# Reshaping a helical minibinder against a bacterial oxidase-family protein

The starting design was a 91-residue helical minibinder that rested its third and fourth helices on a bacterial pyridoxamine 5'-phosphate oxidase family protein.

Target: MNQKEIMQKIDYVIENSEVGILTTVDTEGNPHTRWMTPTTLERRHGFLYCVTSTKFNKISHIKHNPIVEWMVQTKALDEVVTIQGKMNIVDAPTIKSELLEKIADRLQVFWKLNDDISTLIVLETIIQEVTFFLPMTGKKETVVFA

Starting binder: SLSEEEIRSRLREMIELLERIVEDPSLKEWFKDLLQEARDLAEAGPDELPRRYKHLINKIAARAYVAIEYGLNTELVREMFARVREYIREL

In silico complex, binder last:
Amino acid sequence: MNQKEIMQKIDYVIENSEVGILTTVDTEGNPHTRWMTPTTLERRHGFLYCVTSTKFNKISHIKHNPIVEWMVQTKALDEVVTIQGKMNIVDAPTIKSELLEKIADRLQVFWKLNDDISTLIVLETIIQEVTFFLPMTGKKETVVFA
Amino acid sequence: SLSEEEIRSRLREMIELLERIVEDPSLKEWFKDLLQEARDLAEAGPDELPRRYKHLINKIAARAYVAIEYGLNTELVREMFARVREYIREL
């Protein structure tokens, strides 16, 4: 698979998943893992996006060590992607608007409760490496990004 | 859950507010496509109305949120954001 083909596969797995898994590294070098839903944007190839709150410690972890890993799997657990990259905070209104509008239905709880505009943070993962895995056959393929 | 009549009433109120917003040249390009989407939905039949309405008001909330953060924090944009959040609470 080339980079374009693996990005299409990532889109498919995300669309057919319930939730992703994000691992970050704290200031002491310890890994921390949690559920988080990733999204791709059509015009931004080689990137993975998510939304979080400024109240979570992972913001400070990311600023100190940007290396992250994602795992996303189909609901049927028959296709898995593992994505390694570098995460940064997005402060561009056009990217924020594009992302938040794409996932707006998933943010319904936030729209209901939150009066503080500063609490939503957009995170961008610059993809470095993707491993596609078929659990039923044991097949793996790794695609390296530059 | 909201009836068709209740959805159409809320949609008309949102269209009126969007029409006032797009009169401001600085806001027009931010919101004109949402106004058109709302008008199109107002003419749609009942079959997908609840789903499309829910999607539209969540989308308006996201657009208003970013507009306010970007510095387009006018009284009308704030009113639209508050109103659409109220509609979302009523779903």

Binder helix 3 lay along the target's helical stretch from P93 to L113, while helix 4 reached W111 and the start of the following loop. All structures and binding outcomes here are computed predictions, with no measured affinities behind them. Each round was built on the reference, the best design up to that point, and compared with it.

## Helix 3 and its neighbours

Round 1 made L34F+Y65G+E75P. Y65 had packed against target L100, F110, W111 and L120 and hydrogen-bonded to the L120 backbone, while L34 and E75 had no lasting contacts. The variant outperformed the start in silico and became the reference. G65 only grazed target I117 and F34 grazed E101, but binder Y70 gained a hydrogen bond to target D91, and F81 reached D115. Removing the ring may have let the helices settle differently, though no single substitution can take the credit.

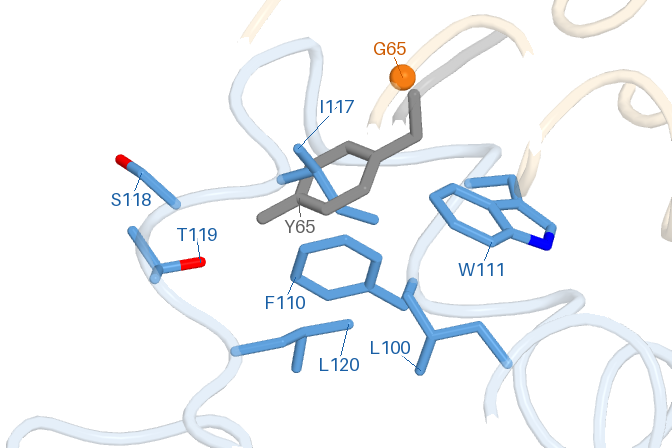
Y65G near target L100, F110, W111 and L120, with the old side chain gray, the new one orange and target residues blue. The close-ups each come from a single predicted structure, whose polar contacts are dashed; the description keeps to bonds found in a majority of the models.

Round 2 tried V66L+Y70E+L91M. V66 had sat against target P93, K96 and S97, Y70 against D91 and P93, and the binder's terminal L91 had brushed Q108. Predicted binding fell sharply, and no reliable pose emerged. Leucine may have crowded the target helix, and glutamate may have been repelled by target D91.

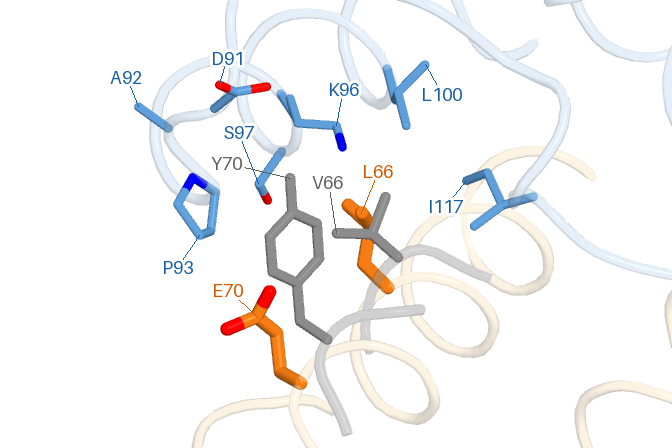
V66L and Y70E beside target D91, P93, K96 and S97.

In round 3, Y70Q+I88F+L91A changed those last two positions again, along with I88, which lay on target Q108, W111 and K112. It underperformed in silico. Q70 kept P93 but lost the hydrogen bond to target D91, a possible cost. F88 found no new partners for its extra bulk, and A91 just brushed K112.

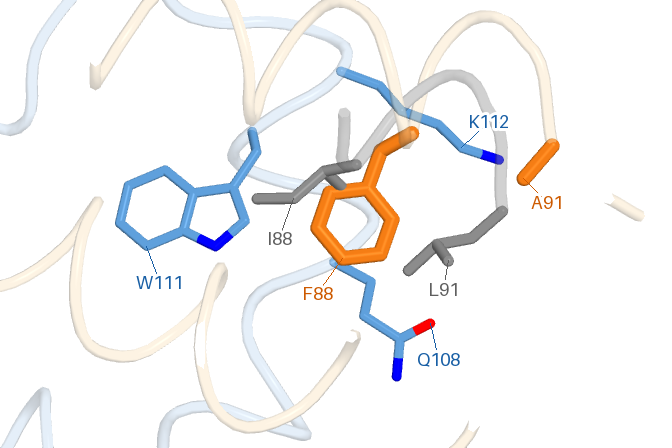
I88F and L91A near target Q108, W111 and K112.

F34Q+Y70L, in round 4, replaced a light touch on target E101 and the tyrosine facing D91 and P93. The pair was predicted to diminish binding severely, leaving no dependable pose. Neither leucine, glutamine nor glutamate offers tyrosine's ring and hydroxyl together, which may explain the pattern at position 70, although F34Q could also have disturbed the fold.

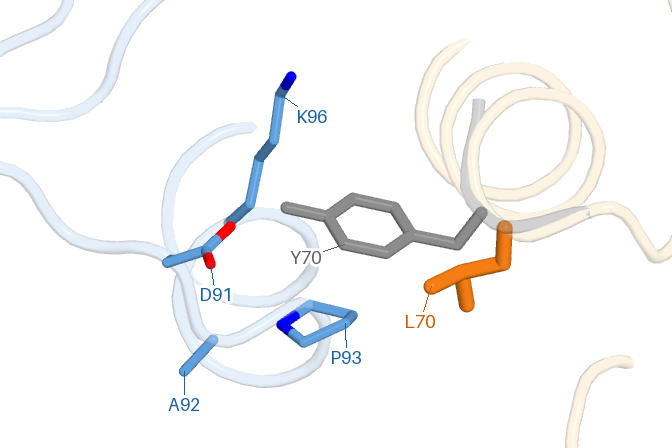
Y70L facing target D91, A92, P93 and K96.

## Around target E101 and the W111 loop

Round 5 combined R63S+R89E. R63 had formed a salt bridge with target E101, and R89 had packed on K112 and hydrogen-bonded to its backbone. This design badly underperformed in silico. S63 barely reached S97 and E101, and E89 only skimmed W111. Serine is too short and uncharged to replace the bridge, and glutamate cannot donate to a backbone carbonyl, so either loss could have mattered.

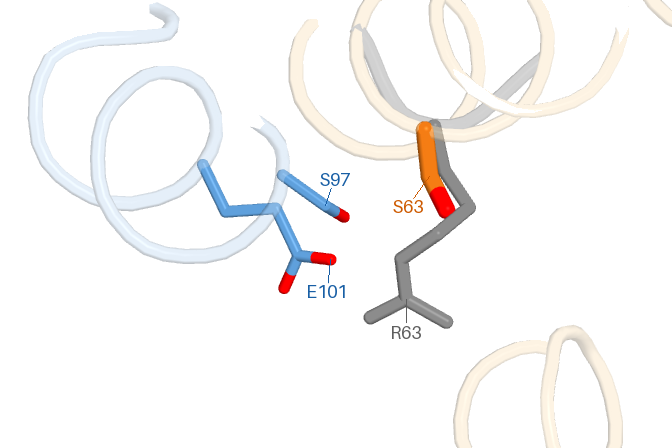
R63S opposite target S97 and E101.

Round 6 brought K54R+K59R, where K54 had grazed target D105 and Q108 and K59 had leaned on E101. The substitutions were predicted to boost binding and were carried forward. R54 packed on Q108, R59 covered both E101 and A104, and binder N58 regained a hydrogen bond to Q108 lost in round 1. Arginine's broad, flat tip probably added contact while keeping a positive charge beside this acidic surface.

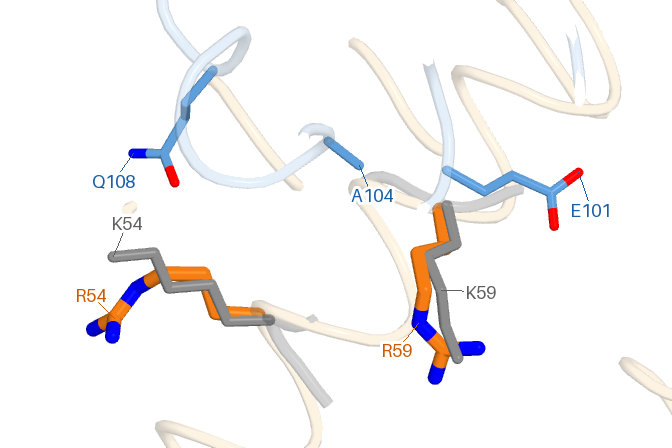
K54R and K59R with target E101, A104 and Q108.

Next, round 7 made R63Q+R85K+R89N. R63 had engaged target S97 and E101, R85 had hydrogen-bonded to the backbone of W111, K112 and N114, and R89 to that of K112. The result was far behind the reference in silico. Q63 kept only S97, K85 traded the earlier bonds for a backbone bond and salt bridge with D115, and N89 hardly touched the target. Backbone carbonyls exposed at a helix end suit arginine's several donors, which likely made these residues hard to replace.

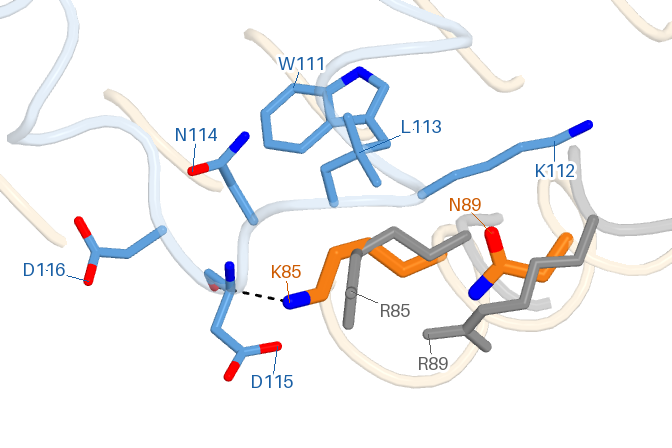
R85K and R89N along target W111 through D116.

Round 8 tested G65F+I88V, at the glycine near target I117 and the isoleucine on Q108, W111 and K112. It was predicted to diminish binding. F65 packed on L100, F110, W111, I117 and L120, and V88 kept the same partners, yet binder V66, E69 and F81 lost contacts with the target loop. The ring may have propped the binder away from that loop, or the smaller valine may have fitted less snugly.

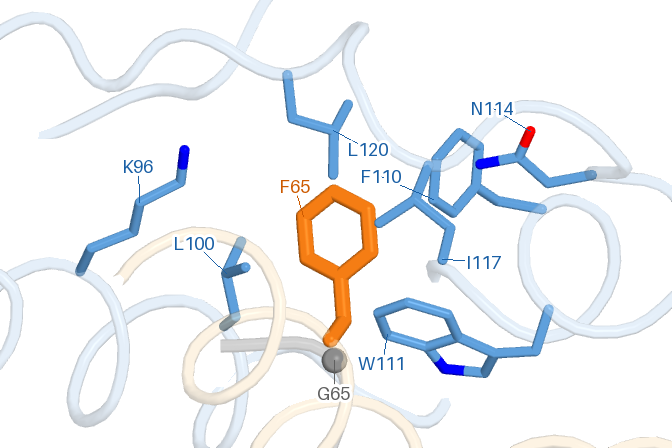
G65F among target L100, F110, W111, I117 and L120.

With R59M+R63Y+G65A, round 9 altered both arginines facing target E101, plus the glycine beside I117. Modelled binding dropped steeply, and the binder could not be placed with confidence. Losing both positive charges near E101 is a plausible cause, though the alanine's share is unknown.

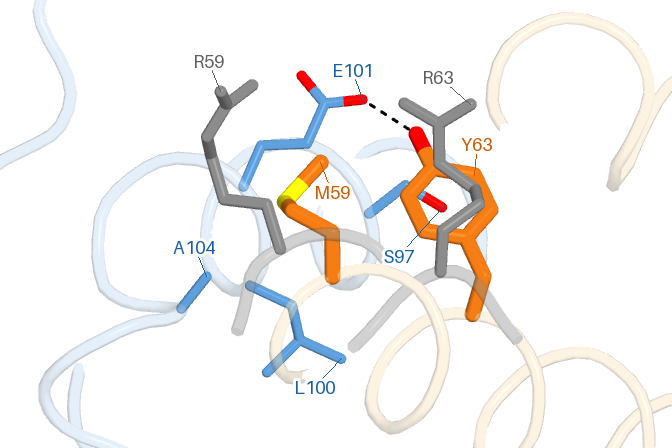
R59M and R63Y near target S97, L100, E101 and A104.

Round 10 used R63K+F81Y+R85H. R63 had bridged to target E101, F81 had rested on D115, and R85 had held the backbone at the helix end. The variant underperformed in silico. K63 bonded to S97 but missed E101, which binder R59 now bridged. Y81 bonded to the D115 backbone, and H85 held W111 and N114 but not K112. Arginine's reach and shape therefore seemed to matter, beyond charge alone.

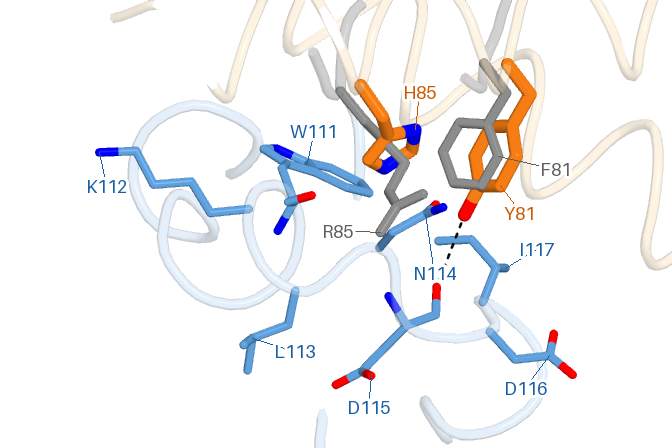
F81Y and R85H against target W111 through I117.

## The helix 3 face over target K96 and S97

Round 11 introduced R51A+I60L+V66S. Only V66 had been in steady contact, with target P93, K96, S97 and I117. This design outperformed the reference in silico and replaced it. S66 touched just S97, while binder R59 formed a salt bridge with E101, E69 packed on K96, and F81 reached W111. A small polar residue may have eased the fit against this polar patch, although the other substitutions could have acted through the fold.

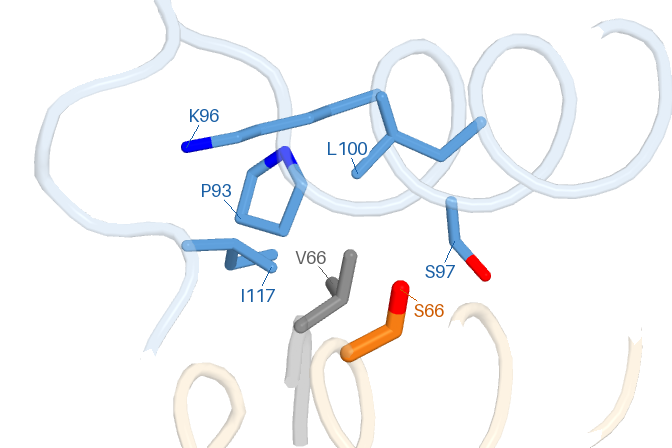
V66S next to target P93, K96, S97 and I117.

Round 12 paired N58Q+E69K. N58 had packed on target A104, D105, Q108 and W111, hydrogen-bonding to D105 and Q108, and E69 had formed a salt bridge with K96. A large loss of binding was predicted, with no trustworthy pose. Glutamine may have been too long for asparagine's niche, and lysine would have put like charges together at K96.

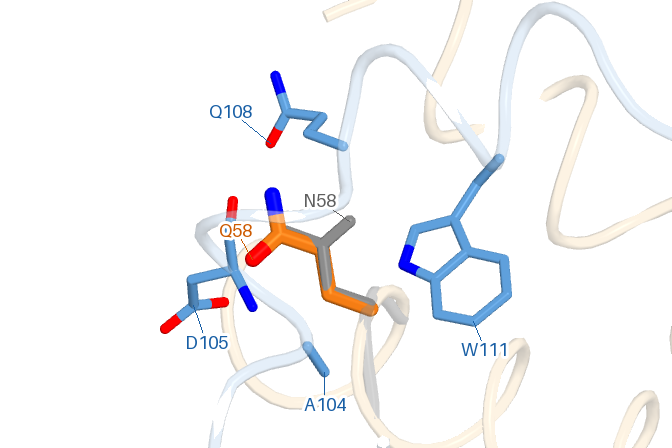
N58Q laid onto the earlier design's pose, with target A104, D105, Q108 and W111.

In round 13, M14I+S66V changed a helix 1 residue away from the interface and the serine on target S97. It underperformed by a wide margin in silico. V66 touched P93 and K96 again, but binder N58 lost Q108 and R85 lost its bond to the K112 backbone. Valine may have shifted the pose, and I14 may have altered the binder's internal packing.

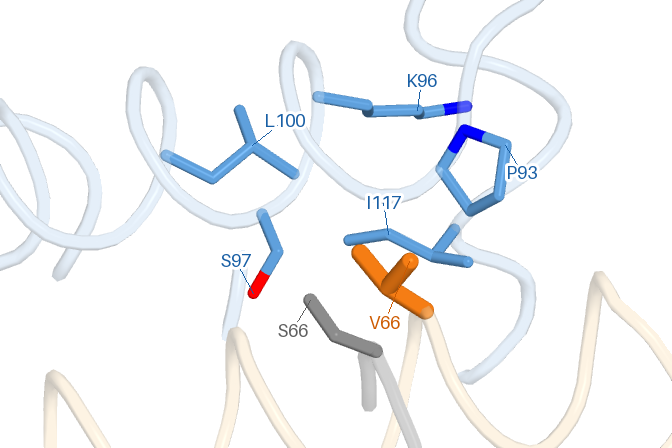
S66V beside target P93, K96 and S97.

Round 14 made S66V+L72F+N73D, joining the same change over target S97 to two loop positions with no steady contact. The set was predicted to diminish binding. V66 spread onto P93, K96 and I117, and the loop residues stayed clear of the target. The R59 salt bridge, E69's packing on K96 and F81's on W111 all disappeared, suggesting that valine undid the round 11 fit.

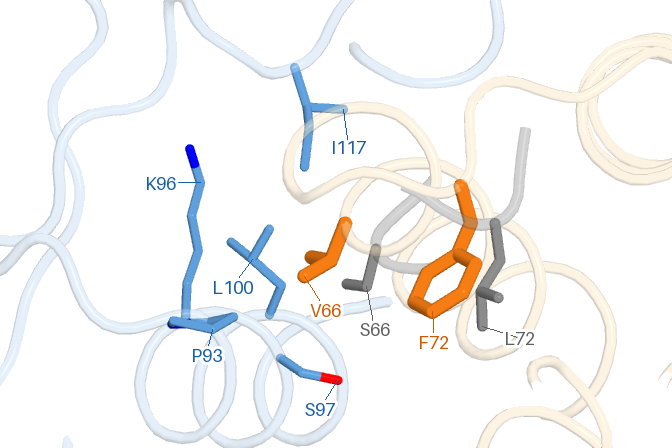
S66V and L72F near target P93, K96, S97 and I117.

For round 15, K32S+D47E+S66V again replaced the serine on target S97, alongside two residues outside the interface. It also trailed the reference in silico. V66 made the same contacts as in round 14, while binder H55 lost packing on D105, R59 on A104 and E69 on K96. Valine was never tested alone, but it was the common factor in these setbacks.

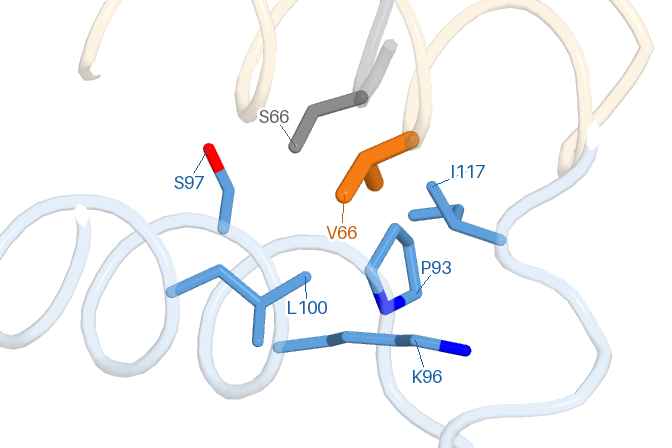
S66V with target K96, S97, L100 and I117.

Round 16 made S66G+R85Q+R89E, covering the serine on target S97 and both arginines bonded to the backbone around K112. These were predicted to diminish binding greatly. G66 barely met S97, Q85 kept backbone bonds to W111 and N114, and neither Q85 nor E89 bonded to K112. A weaker grip on the helix end was the likely problem, perhaps compounded by glycine loosening helix 3.

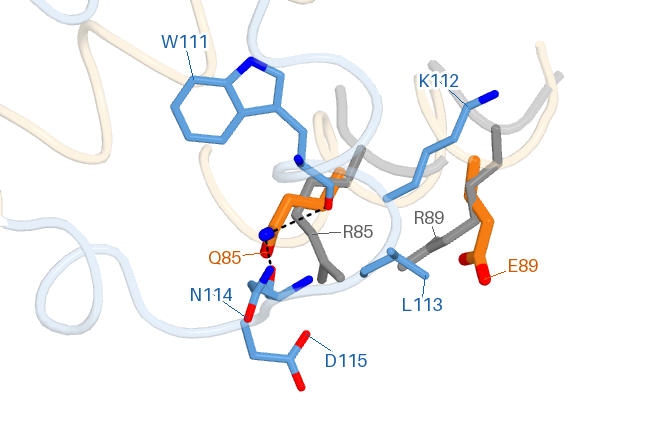
R85Q and R89E at target W111, K112, N114 and D115.

## The whole interface

The best design came from round 11 and carried L34F+R51A+K54R+K59R+I60L+Y65G+V66S+E75P. It far outperformed the start in silico, with a confidently predicted interface.

Final binder: SLSEEEIRSRLREMIELLERIVEDPSLKEWFKDFLQEARDLAEAGPDELPARYRHLINRLAARAGSAIEYGLNTPLVREMFARVREYIREL

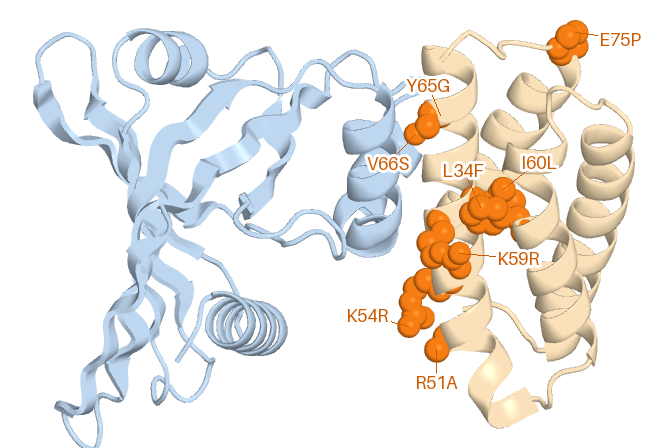
The final complex, with the target pale blue, the binder pale orange and side chains that differ from the start as orange spheres.

Since substitutions always came in groups, each preference is an inference. The predictions favor binder arginines at 59 and 63 facing target E101, and at 85 and 89 capping the backbone from W111 to N114. They favor keeping binder H55 on target D105, the compact N58 amide between D105 and Q108, and an acid at 69 opposite K96. Target W111 was covered by the binder's nonpolar A61, A62, F81 and I88. Small residues suited binder positions 65 and 66, specifically glycine and serine, and tyrosine remained the best option tried at 70.

The predictions argue against replacing those arginines, reversing the charge at 69 or 89, or adding bulk at 65 and 66, where extra local packing came with lost contacts elsewhere.